# Fitting a Minibinder to Phosphatidylethanolamine-Binding Protein

A surface made largely of nonpolar side chains poses a chemical problem: burying it away from water is favorable, but it offers few polar groups to fix a partner in one orientation. This site on phosphatidylethanolamine-binding protein, rich in proline, leucine and methionine, is such a surface. All structures and binding effects described here come from computation rather than experiment.

Target sequence: MLENVPRPIGKAMSGLRAGLDEIVYRAAAMAEVPETITLHSPAFSDGAAIPARFTADGEGASPPLTWHGVPPGSRLVLIAEDPDTPAPEPFVHCIVLDLPGRDEGLGLGELASPAGSGLHHRLGRNSFLKAQYLPPDPPKGHGPHRYVFQLFALDRALALDGVPGRTEVVEAMRGHVLAKGMLIGTYERP

Starting binder, 64 residues: NLPIFRKLRKTLRLIADFYEEHGQLKKAKEIREFLKVVSPYNKKHIKKIYSYIPEFLMFVYFNL

Backbone model:
Amino acid sequence: MLENVPRPIGKAMSGLRAGLDEIVYRAAAMAEVPETITLHSPAFSDGAAIPARFTADGEGASPPLTWHGVPPGSRLVLIAEDPDTPAPEPFVHCIVLDLPGRDEGLGLGELASPAGSGLHHRLGRNSFLKAQYLPPDPPKGHGPHRYVFQLFALDRALALDGVPGRTEVVEAMRGHVLAKGMLIGTYERP
Amino acid sequence: NLPIFRKLRKTLRLIADFYEEHGQLKKAKEIREFLKVVSPYNKKHIKKIYSYIPEFLMFVYFNL
């Protein structure tokens, strides 16, 4: 739990951030992809604070998400990233593969735990090298972090074995993304 | 950028102190010795400074 990072260390890092330009959504390969997917949450508005229950300070459940404008017959990939991590690259909180290509959503906790809800999506490798959803868990005193949920509609299912990470997924998506959308929630431990 | 470099050095000094306090004496010494020779104009040095931060965050996450 990063709540145990001493506040003086978090504060010393406050200006050290990967940057929004480094998220998958903003990669060169994504530059010409239409931003026609609407992605939102019934739990928080775009740019607003994520309720503590969806963070490491609460239950840590994945937030409910809904989306519209998905091209028929597509396949969806979702990537949750924190571009405000004190590192050169965004921290990957979750990679979700094999979402069906239709307007729908995921209820509370369903993104992180598909099998318990009869769902068939699978998780890729996060920045801690696990097939897991990591809730927001920013260092104390570092300042606000943005958690960017990014949805990509592909012209095909990705043929990736095992637990692929960000690099494998981004390369496999290259040239195959029909549409994209994103939702930003924020969280801070003062 | 010199202001960023100063923040990175301060951060690593605090991280080294934290490691020492938690029994990670070899890691603390490693960081302190690196800080004696680090240059803001050496790209490999800057990359190495940045690598210490996620390593520290993983240490805290998995051990504390």

The binder meets the target mainly through its first and third helices. Each design makes a few swaps in the parent sequence, the best binder so far. Residues belong to the binder unless identified as the target's.

## Design 1: isoleucine 4 to leucine, threonine 11 to isoleucine

What do these two first-helix swaps do to binding?

Prediction: Computed binding is about unchanged, and the parent sequence stays. Thr11 hydrogen-bonds to the backbone of target Ala12 and touches target Met13; Ile11 loses that bond but lies against target Ala12, Met13 and Leu16. Position 4 loses its faint touch on target Leu16. The added nonpolar contact may offset the missing bond.

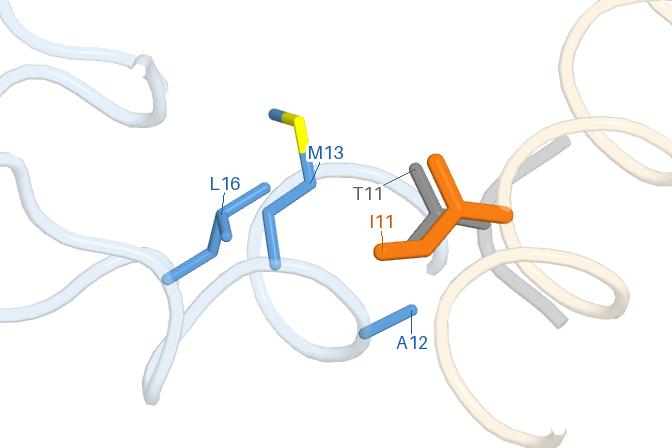
Threonine 11 to isoleucine, with the old side chain gray, the new one orange, and target Ala12, Met13 and Leu16 blue. Here and below, any dashes link polar atoms that lie close in one sampled model; a bond that most other predictions lack is treated as absent in the text.

## Design 2: lysine 7 to alanine, threonine 11 to serine, methionine 58 to arginine

How does the binder fare with all three changes?

Prediction: Computed binding goes up sharply, and this becomes the parent sequence. Lys7 only grazes target Ala12, Ser14 and Gly15, whereas Ala7 rests on target Leu16. Ser11 keeps the hydrogen bond but lets go of target Met13. Arg58, like the methionine, lies against target Phe128. Smaller side chains may seat the first helix better, though no single swap can be credited.

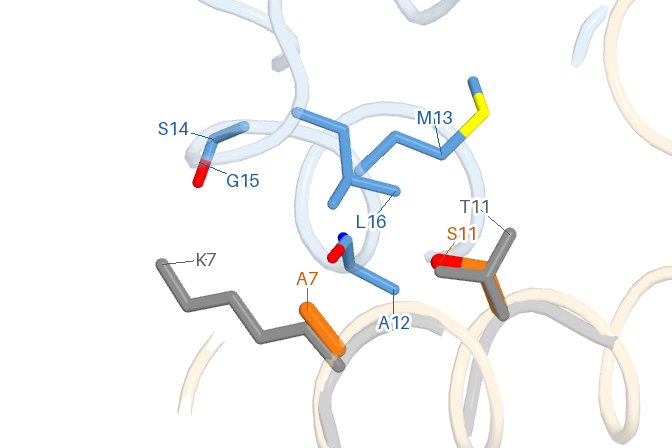
Threonine 11 to serine and lysine 7 to alanine, beside target Ala12 through Leu16.

## Design 3: phenylalanine 18 to leucine, leucine 57 to phenylalanine

What follows when these positions trade side chains?

Prediction: Computed binding goes down steeply. Leu18 retains contact with target Pro6 and Ile9. Leu57 touches target Leu2 and Pro86, and Phe57 adds target Val5, Met13 and Pro139, yet Ser11 loses its hydrogen bond. The larger ring may shift the binder, gaining contacts at the expense of fit.

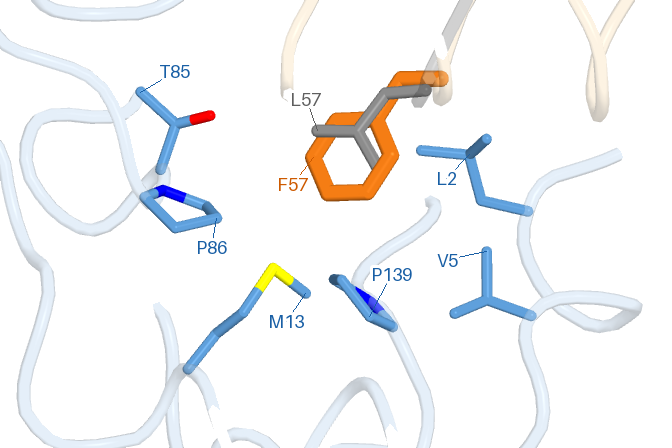
Leucine 57 to phenylalanine, among target Leu2, Val5, Met13, Pro86 and Pro139.

## Design 4: leucine 14 to arginine, leucine 57 to methionine

Which way does replacing these leucines move binding?

Prediction: Down goes computed binding, by a wide margin. In the parent sequence, Leu14 covers target Pro8 and Ile9, while Leu57 spans target Leu2 and Pro86. The variant cannot be placed reliably, so its contacts are unknown, but a charge at position 14 plausibly suits that nonpolar patch poorly.

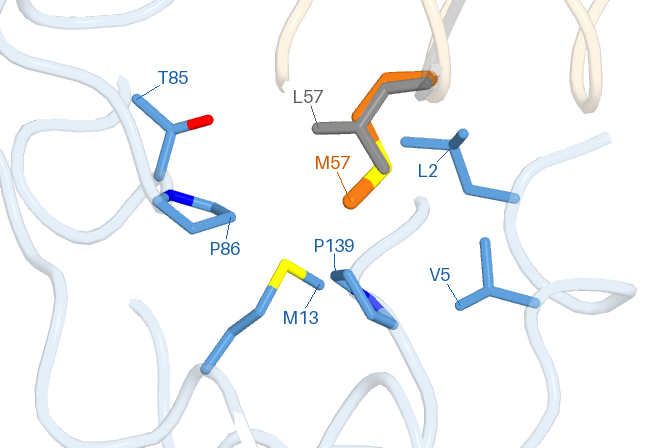
Leucine 57 to methionine, with target Leu2, Val5, Met13 and Pro86.

## Design 5: serine 11 to asparagine, leucine 14 to proline, phenylalanine 62 to tyrosine

What is the combined effect of these swaps?

Prediction: Computed binding goes down greatly, and no dependable bound arrangement emerges. The swaps alter the side chains that meet target Ala12, Pro8, Ile9 and Phe128. Pro14 is a reasonable suspect, since proline lacks the backbone amide hydrogen that helps hold a helix together.

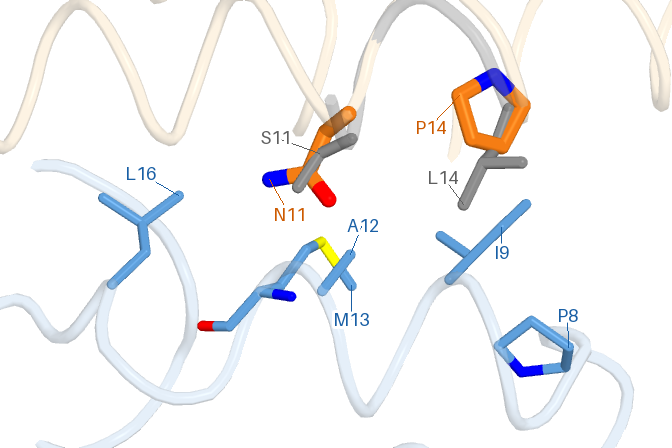
Serine 11 to asparagine and leucine 14 to proline, near target Pro8, Ile9 and Ala12.

## Design 6: isoleucine 15 to valine, leucine 57 to glutamine

How does this pair compare with the parent sequence?

Prediction: It sends computed binding far down, leaving the binder's position uncertain. Valine shortens a side chain that rests on target Ile9, and glutamine brings a polar amide where leucine meets target Leu2 and Pro86. Either could weaken the nonpolar contact.

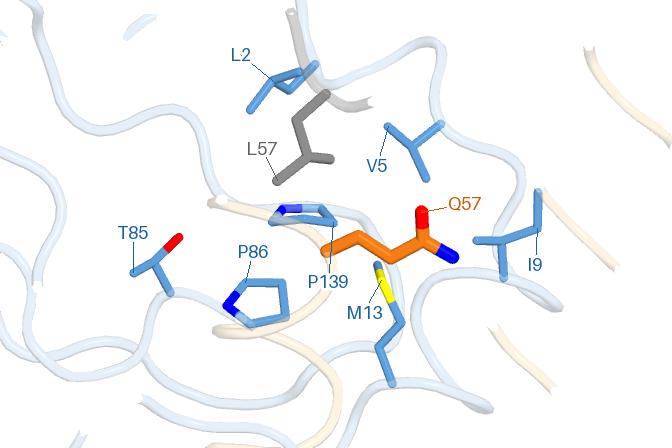
Leucine 57 to glutamine, overlaid on the parent's pose, with target Leu2, Val5, Ile9 and Pro86.

## Design 7: phenylalanine 56 to tyrosine, leucine 57 to isoleucine

What happens when these third-helix neighbors change together?

Prediction: Computed binding goes down heavily, with no trustworthy model of the complex. The parent's Phe56 lies on target Val5 and Ile9, where an added hydroxyl may be costly to bury. Isoleucine branches closer to the backbone than leucine and may fit less well between target Leu2 and Pro86.

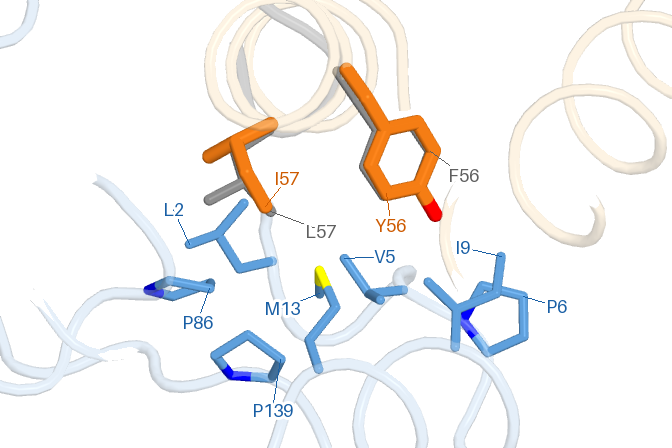
Leucine 57 to isoleucine and phenylalanine 56 to tyrosine, with target Leu2, Val5, Ile9 and Pro86.

## Design 8: alanine 7 to histidine, phenylalanine 18 to histidine, valine 60 to isoleucine

Where do two histidines and an isoleucine take binding?

Prediction: They take computed binding a long way down. In the parent sequence, Ala7 meets target Leu16, Phe18 meets target Pro6 and Ile9, and Val60 meets target Leu2, Asn4 and Val5. Added polarity or bulk could disturb these contacts, but the variant's placement is too uncertain to tell.

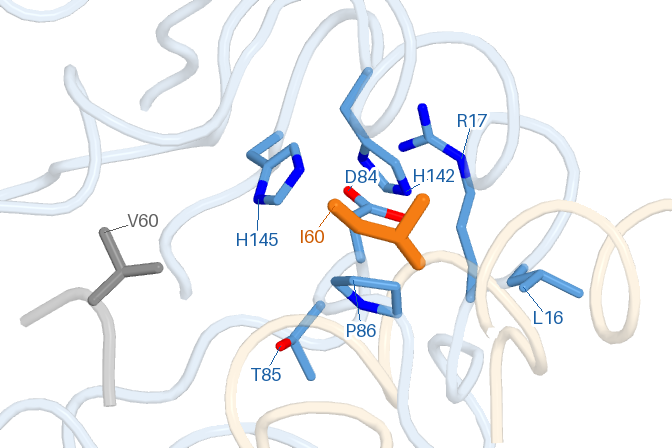
Valine 60 to isoleucine, overlaid on the parent's pose, with target Leu16, Arg17, Asp84, Thr85 and Pro86 among the residues drawn.

## Design 9: alanine 7 to lysine, serine 11 to threonine, tyrosine 52 to phenylalanine

How does binding respond to this trio?

Prediction: Computed binding goes down. Lys7 gives up target Leu16 and merely brushes target Ala12 and Gly15, while Lys10 loses target Ala12. Thr11 keeps the hydrogen bond and regains target Met13, and Leu64 gains contact with target Asn4. Neither residue at position 52 steadily touches the target, which suggests that Ala7, Ser11 or both contribute to the gain in design 2.

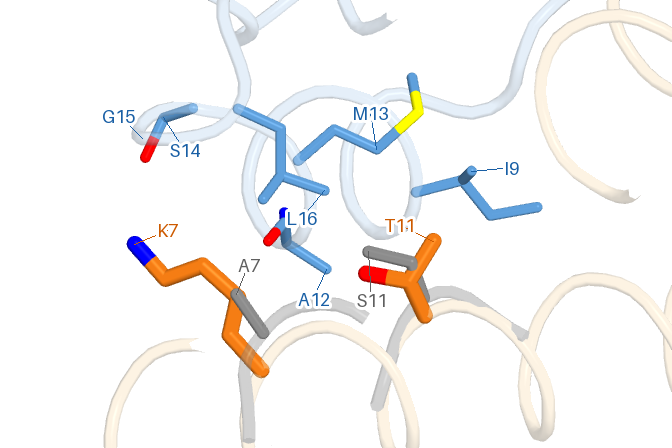
Serine 11 to threonine and alanine 7 to lysine, beside target Ala12, Met13, Gly15 and Leu16.

## Design 10: proline 3 to lysine, proline 54 to glycine

What comes of replacing both prolines?

Prediction: Computed binding goes up, making this the new parent sequence. Pro54 only skims target Ala87, and Pro3, Lys3 and Gly54 make no lasting target contact. Elsewhere, Tyr50 gains packing against target Pro86 and Leu64 against target Asn4, while Ile53 loses it with target Met13 and Tyr61 with target Met1. Removing prolines may let the helices settle more favorably.

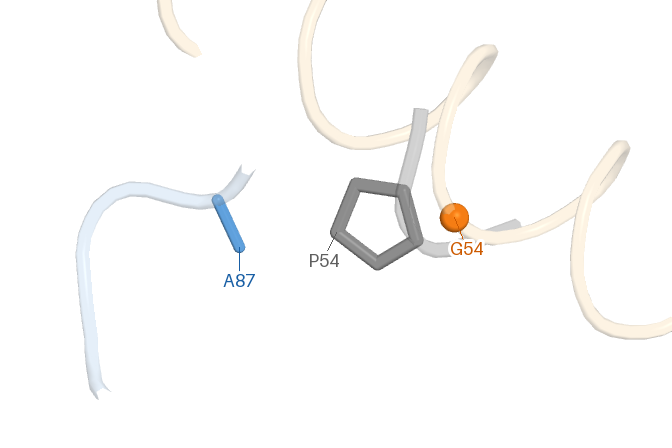
Proline 54 to glycine, near target Ala87.

## Design 11: alanine 7 to phenylalanine, leucine 14 to methionine, isoleucine 15 to phenylalanine

What do these nonpolar swaps in the first helix do?

Prediction: Computed binding goes down drastically, and the binder finds no convincing placement. In the parent sequence, Ala7 lightly touches target Ala12 and Leu16, Leu14 covers target Pro8 and Ile9, and Ile15 also meets target Ile9. Two new rings may overcrowd this face.

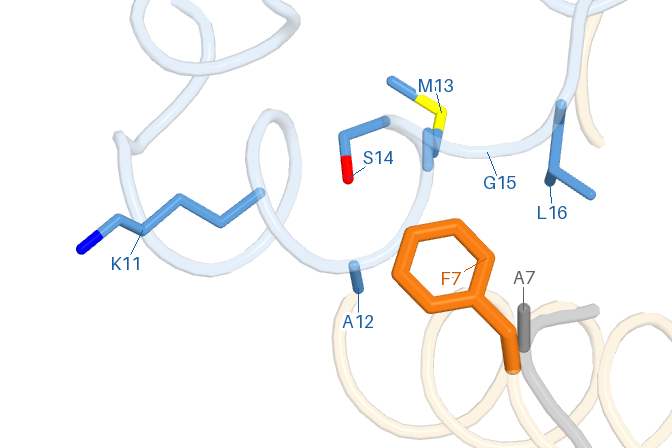
Alanine 7 to phenylalanine, overlaid on the parent's pose, beside target Lys11 through Leu16.

## Design 12: isoleucine 15 to threonine, leucine 57 to isoleucine

Does this pair raise binding, lower it or leave it alone?

Prediction: Computed binding goes far down. Thr15 still reaches target Ile9, but with a more polar side chain. Ile57 keeps target Leu2 and loses target Pro86, suggesting that leucine's shape matters for bridging the two.

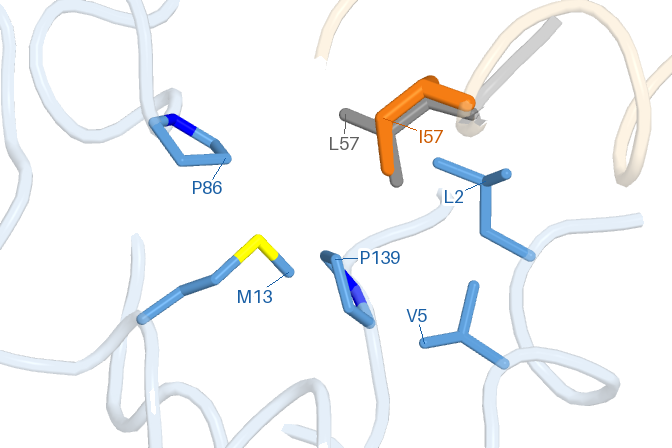
Leucine 57 to isoleucine, among target Leu2, Val5, Met13 and Pro86.

## Design 13: leucine 57 to histidine, leucine 64 to tyrosine

What is the effect of rings at these two positions?

Prediction: The swaps drive computed binding sharply down. Tyr64 preserves both the backbone hydrogen bond and the packing with target Asn4. His57 keeps target Leu2 but exchanges target Pro86 for target Met13, making this polar ring the likelier cause.

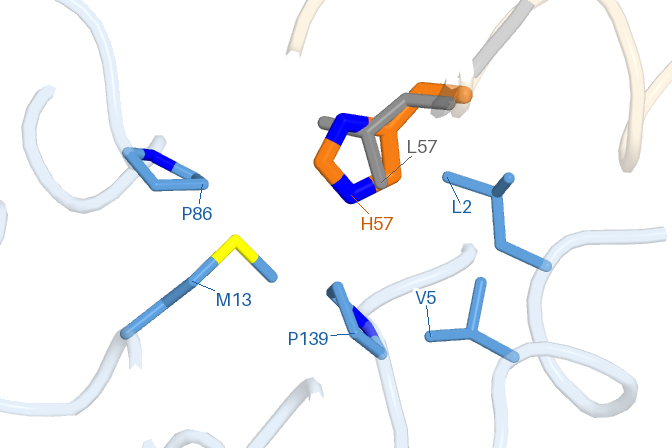
Leucine 57 to histidine, with target Leu2, Met13 and Pro86.

## Design 14: isoleucine 15 to arginine, phenylalanine 56 to tyrosine

How does the binder do with this combination?

Prediction: Computed binding goes down severely, and the bound structure is unresolved. Ile15 and Phe56 both touch target Ile9 in the parent sequence. A charge and a hydroxyl around that hydrocarbon side chain would probably shed water without finding polar partners.

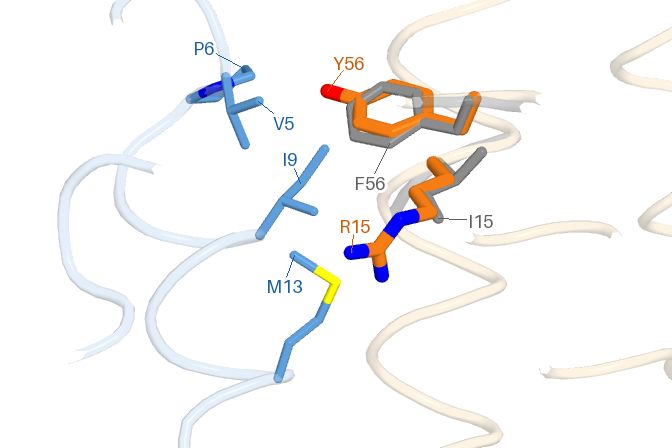
Phenylalanine 56 to tyrosine and isoleucine 15 to arginine, overlaid on the parent's pose, with target Val5, Pro6, Ile9 and Met13.

## Design 15: isoleucine 4 to threonine, isoleucine 49 to alanine

What follows from replacing these two isoleucines?

Prediction: Computed binding goes up, and both swaps join the parent sequence. Ile4 rests on target Leu16, which Thr4 only grazes, and position 49 has no stable target contact before or after. The contacts do not explain the gain.

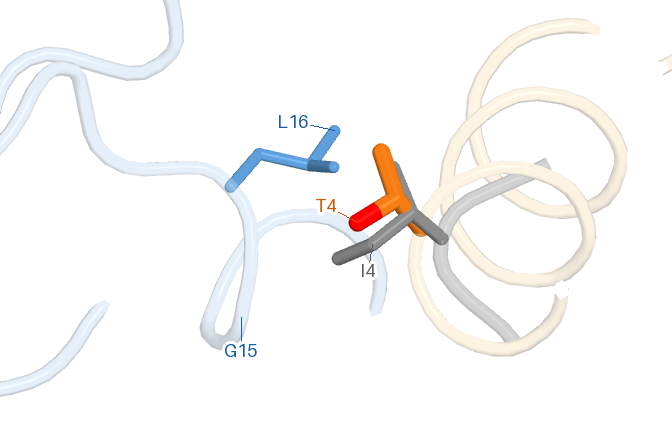
Isoleucine 4 to threonine, near target Gly15 and Leu16.

## Design 16: serine 11 to methionine, isoleucine 15 to threonine

Which way does binding move with these swaps, one helical turn apart?

Prediction: Computed binding goes down by a large amount. Met11 exchanges the hydrogen bond to target Ala12 for contact with target Ile9 and Met13, while Thr15 no longer holds target Ile9. Since design 1 tolerates losing that bond, methionine's length or the loss at position 15 may matter more.

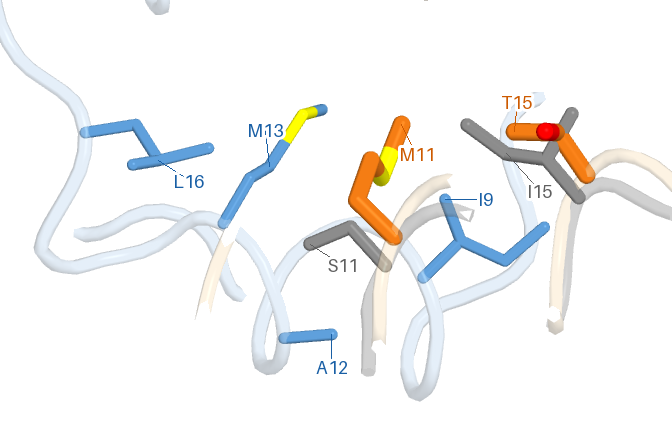
Serine 11 to methionine and isoleucine 15 to threonine, with target Ile9, Ala12, Met13 and Leu16.

## Design 17: phenylalanine 18 to leucine, phenylalanine 56 to tyrosine

What happens when both of these phenylalanines change?

Prediction: Computed binding goes down. Leu18 still meets target Pro6 and Ile9, and Tyr56 still meets target Val5 and Ile9, so the contacts reveal no cause. The drop is milder than in designs 3, 7 and 14, hinting that their swaps at positions 57 or 15 add harm, although their parent sequence differs.

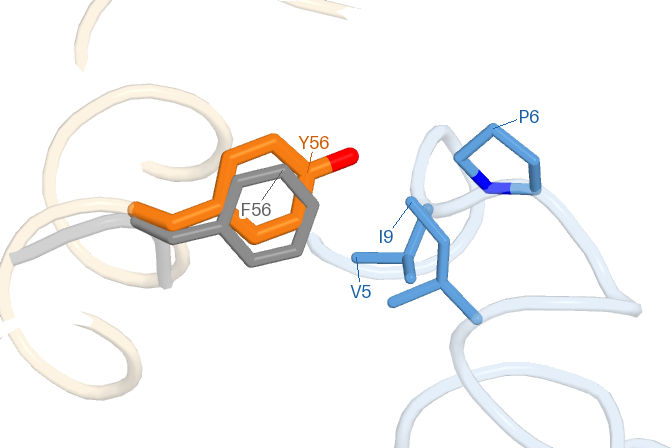
Phenylalanine 56 to tyrosine, beside target Val5, Pro6 and Ile9.

## Design 18: alanine 7 to valine, leucine 14 to isoleucine, tyrosine 61 to phenylalanine

How do three chemically similar replacements affect binding?

Prediction: Together they bring computed binding steeply down. Val7 keeps target Leu16, and Phe61 keeps target Leu2, target Phe128 and the backbone hydrogen bond with target Met1. However, Ile14 holds target Ile9 without target Pro8, and Lys10 loses target Ala12. Branching near the backbone may spoil the first helix's fit.

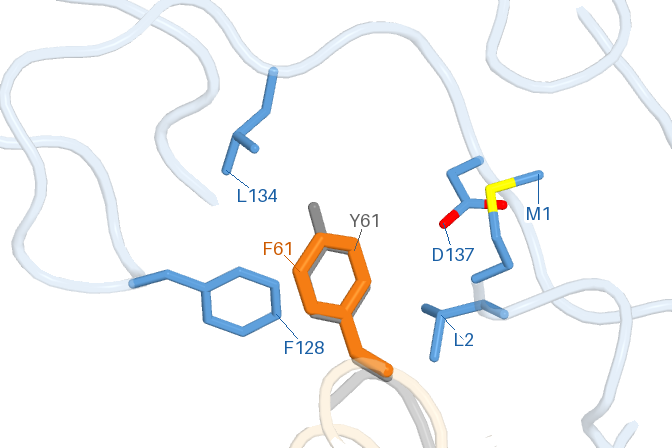
Tyrosine 61 to phenylalanine, with target Met1, Leu2 and Phe128.

## The resulting binder

Design 15 is the best overall, with computed binding far above that of the start. It carries Ala7, Ser11 and Arg58 from design 2, Lys3 and Gly54 from design 10, and its own Thr4 and Ala49. Its interface is predicted with confidence.

Final sequence: NLKTFRALRKSLRLIADFYEEHGQLKKAKEIREFLKVVSPYNKKHIKKAYSYIGEFLRFVYFNL

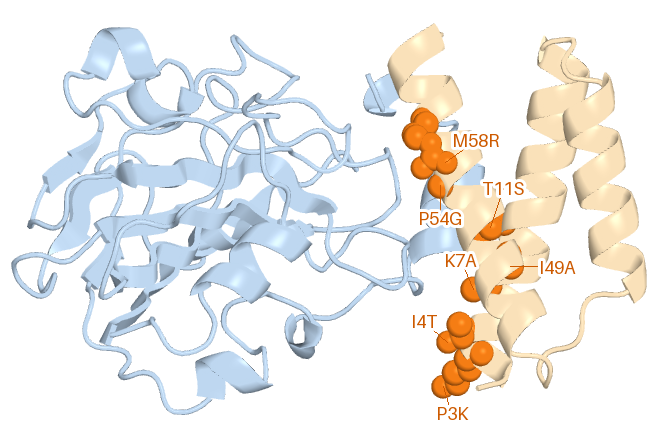
The whole final complex, with the target pale blue, the binder pale orange, and side chains that differ from the start as orange spheres.

## What this target wants from a binder

Because every design combines swaps, preferences at single positions are inferences. On the first helix, the predictions favor small side chains at positions 7 and 11: alanine joins Leu8 against target Leu16, and serine hydrogen-bonds to the backbone of target Ala12. They also favor a nonpolar cluster around target Ile9, made of Leu14, Ile15, Phe18 and the third helix's Phe56.

Along the third helix, they favor leucine at position 57, bridging target Leu2 and Pro86; computed binding goes far down in every design that replaces it. Tyr50 and Ile53 add cover for target Pro86, Val60 meets target Leu2, Asn4 and Val5, and Arg58, Tyr61 and Phe62 gather at target Phe128. Backbone hydrogen bonds link Tyr61 to target Met1 and Leu64 to target Asn4.

The predictions argue against prolines in the helices, charged or polar groups in the nonpolar cluster, extra bulk at position 7, and altered branching at positions 14 and 57. They favor preserving the shape of the central nonpolar side chains while exploring changes at the edges of the interface and beyond it.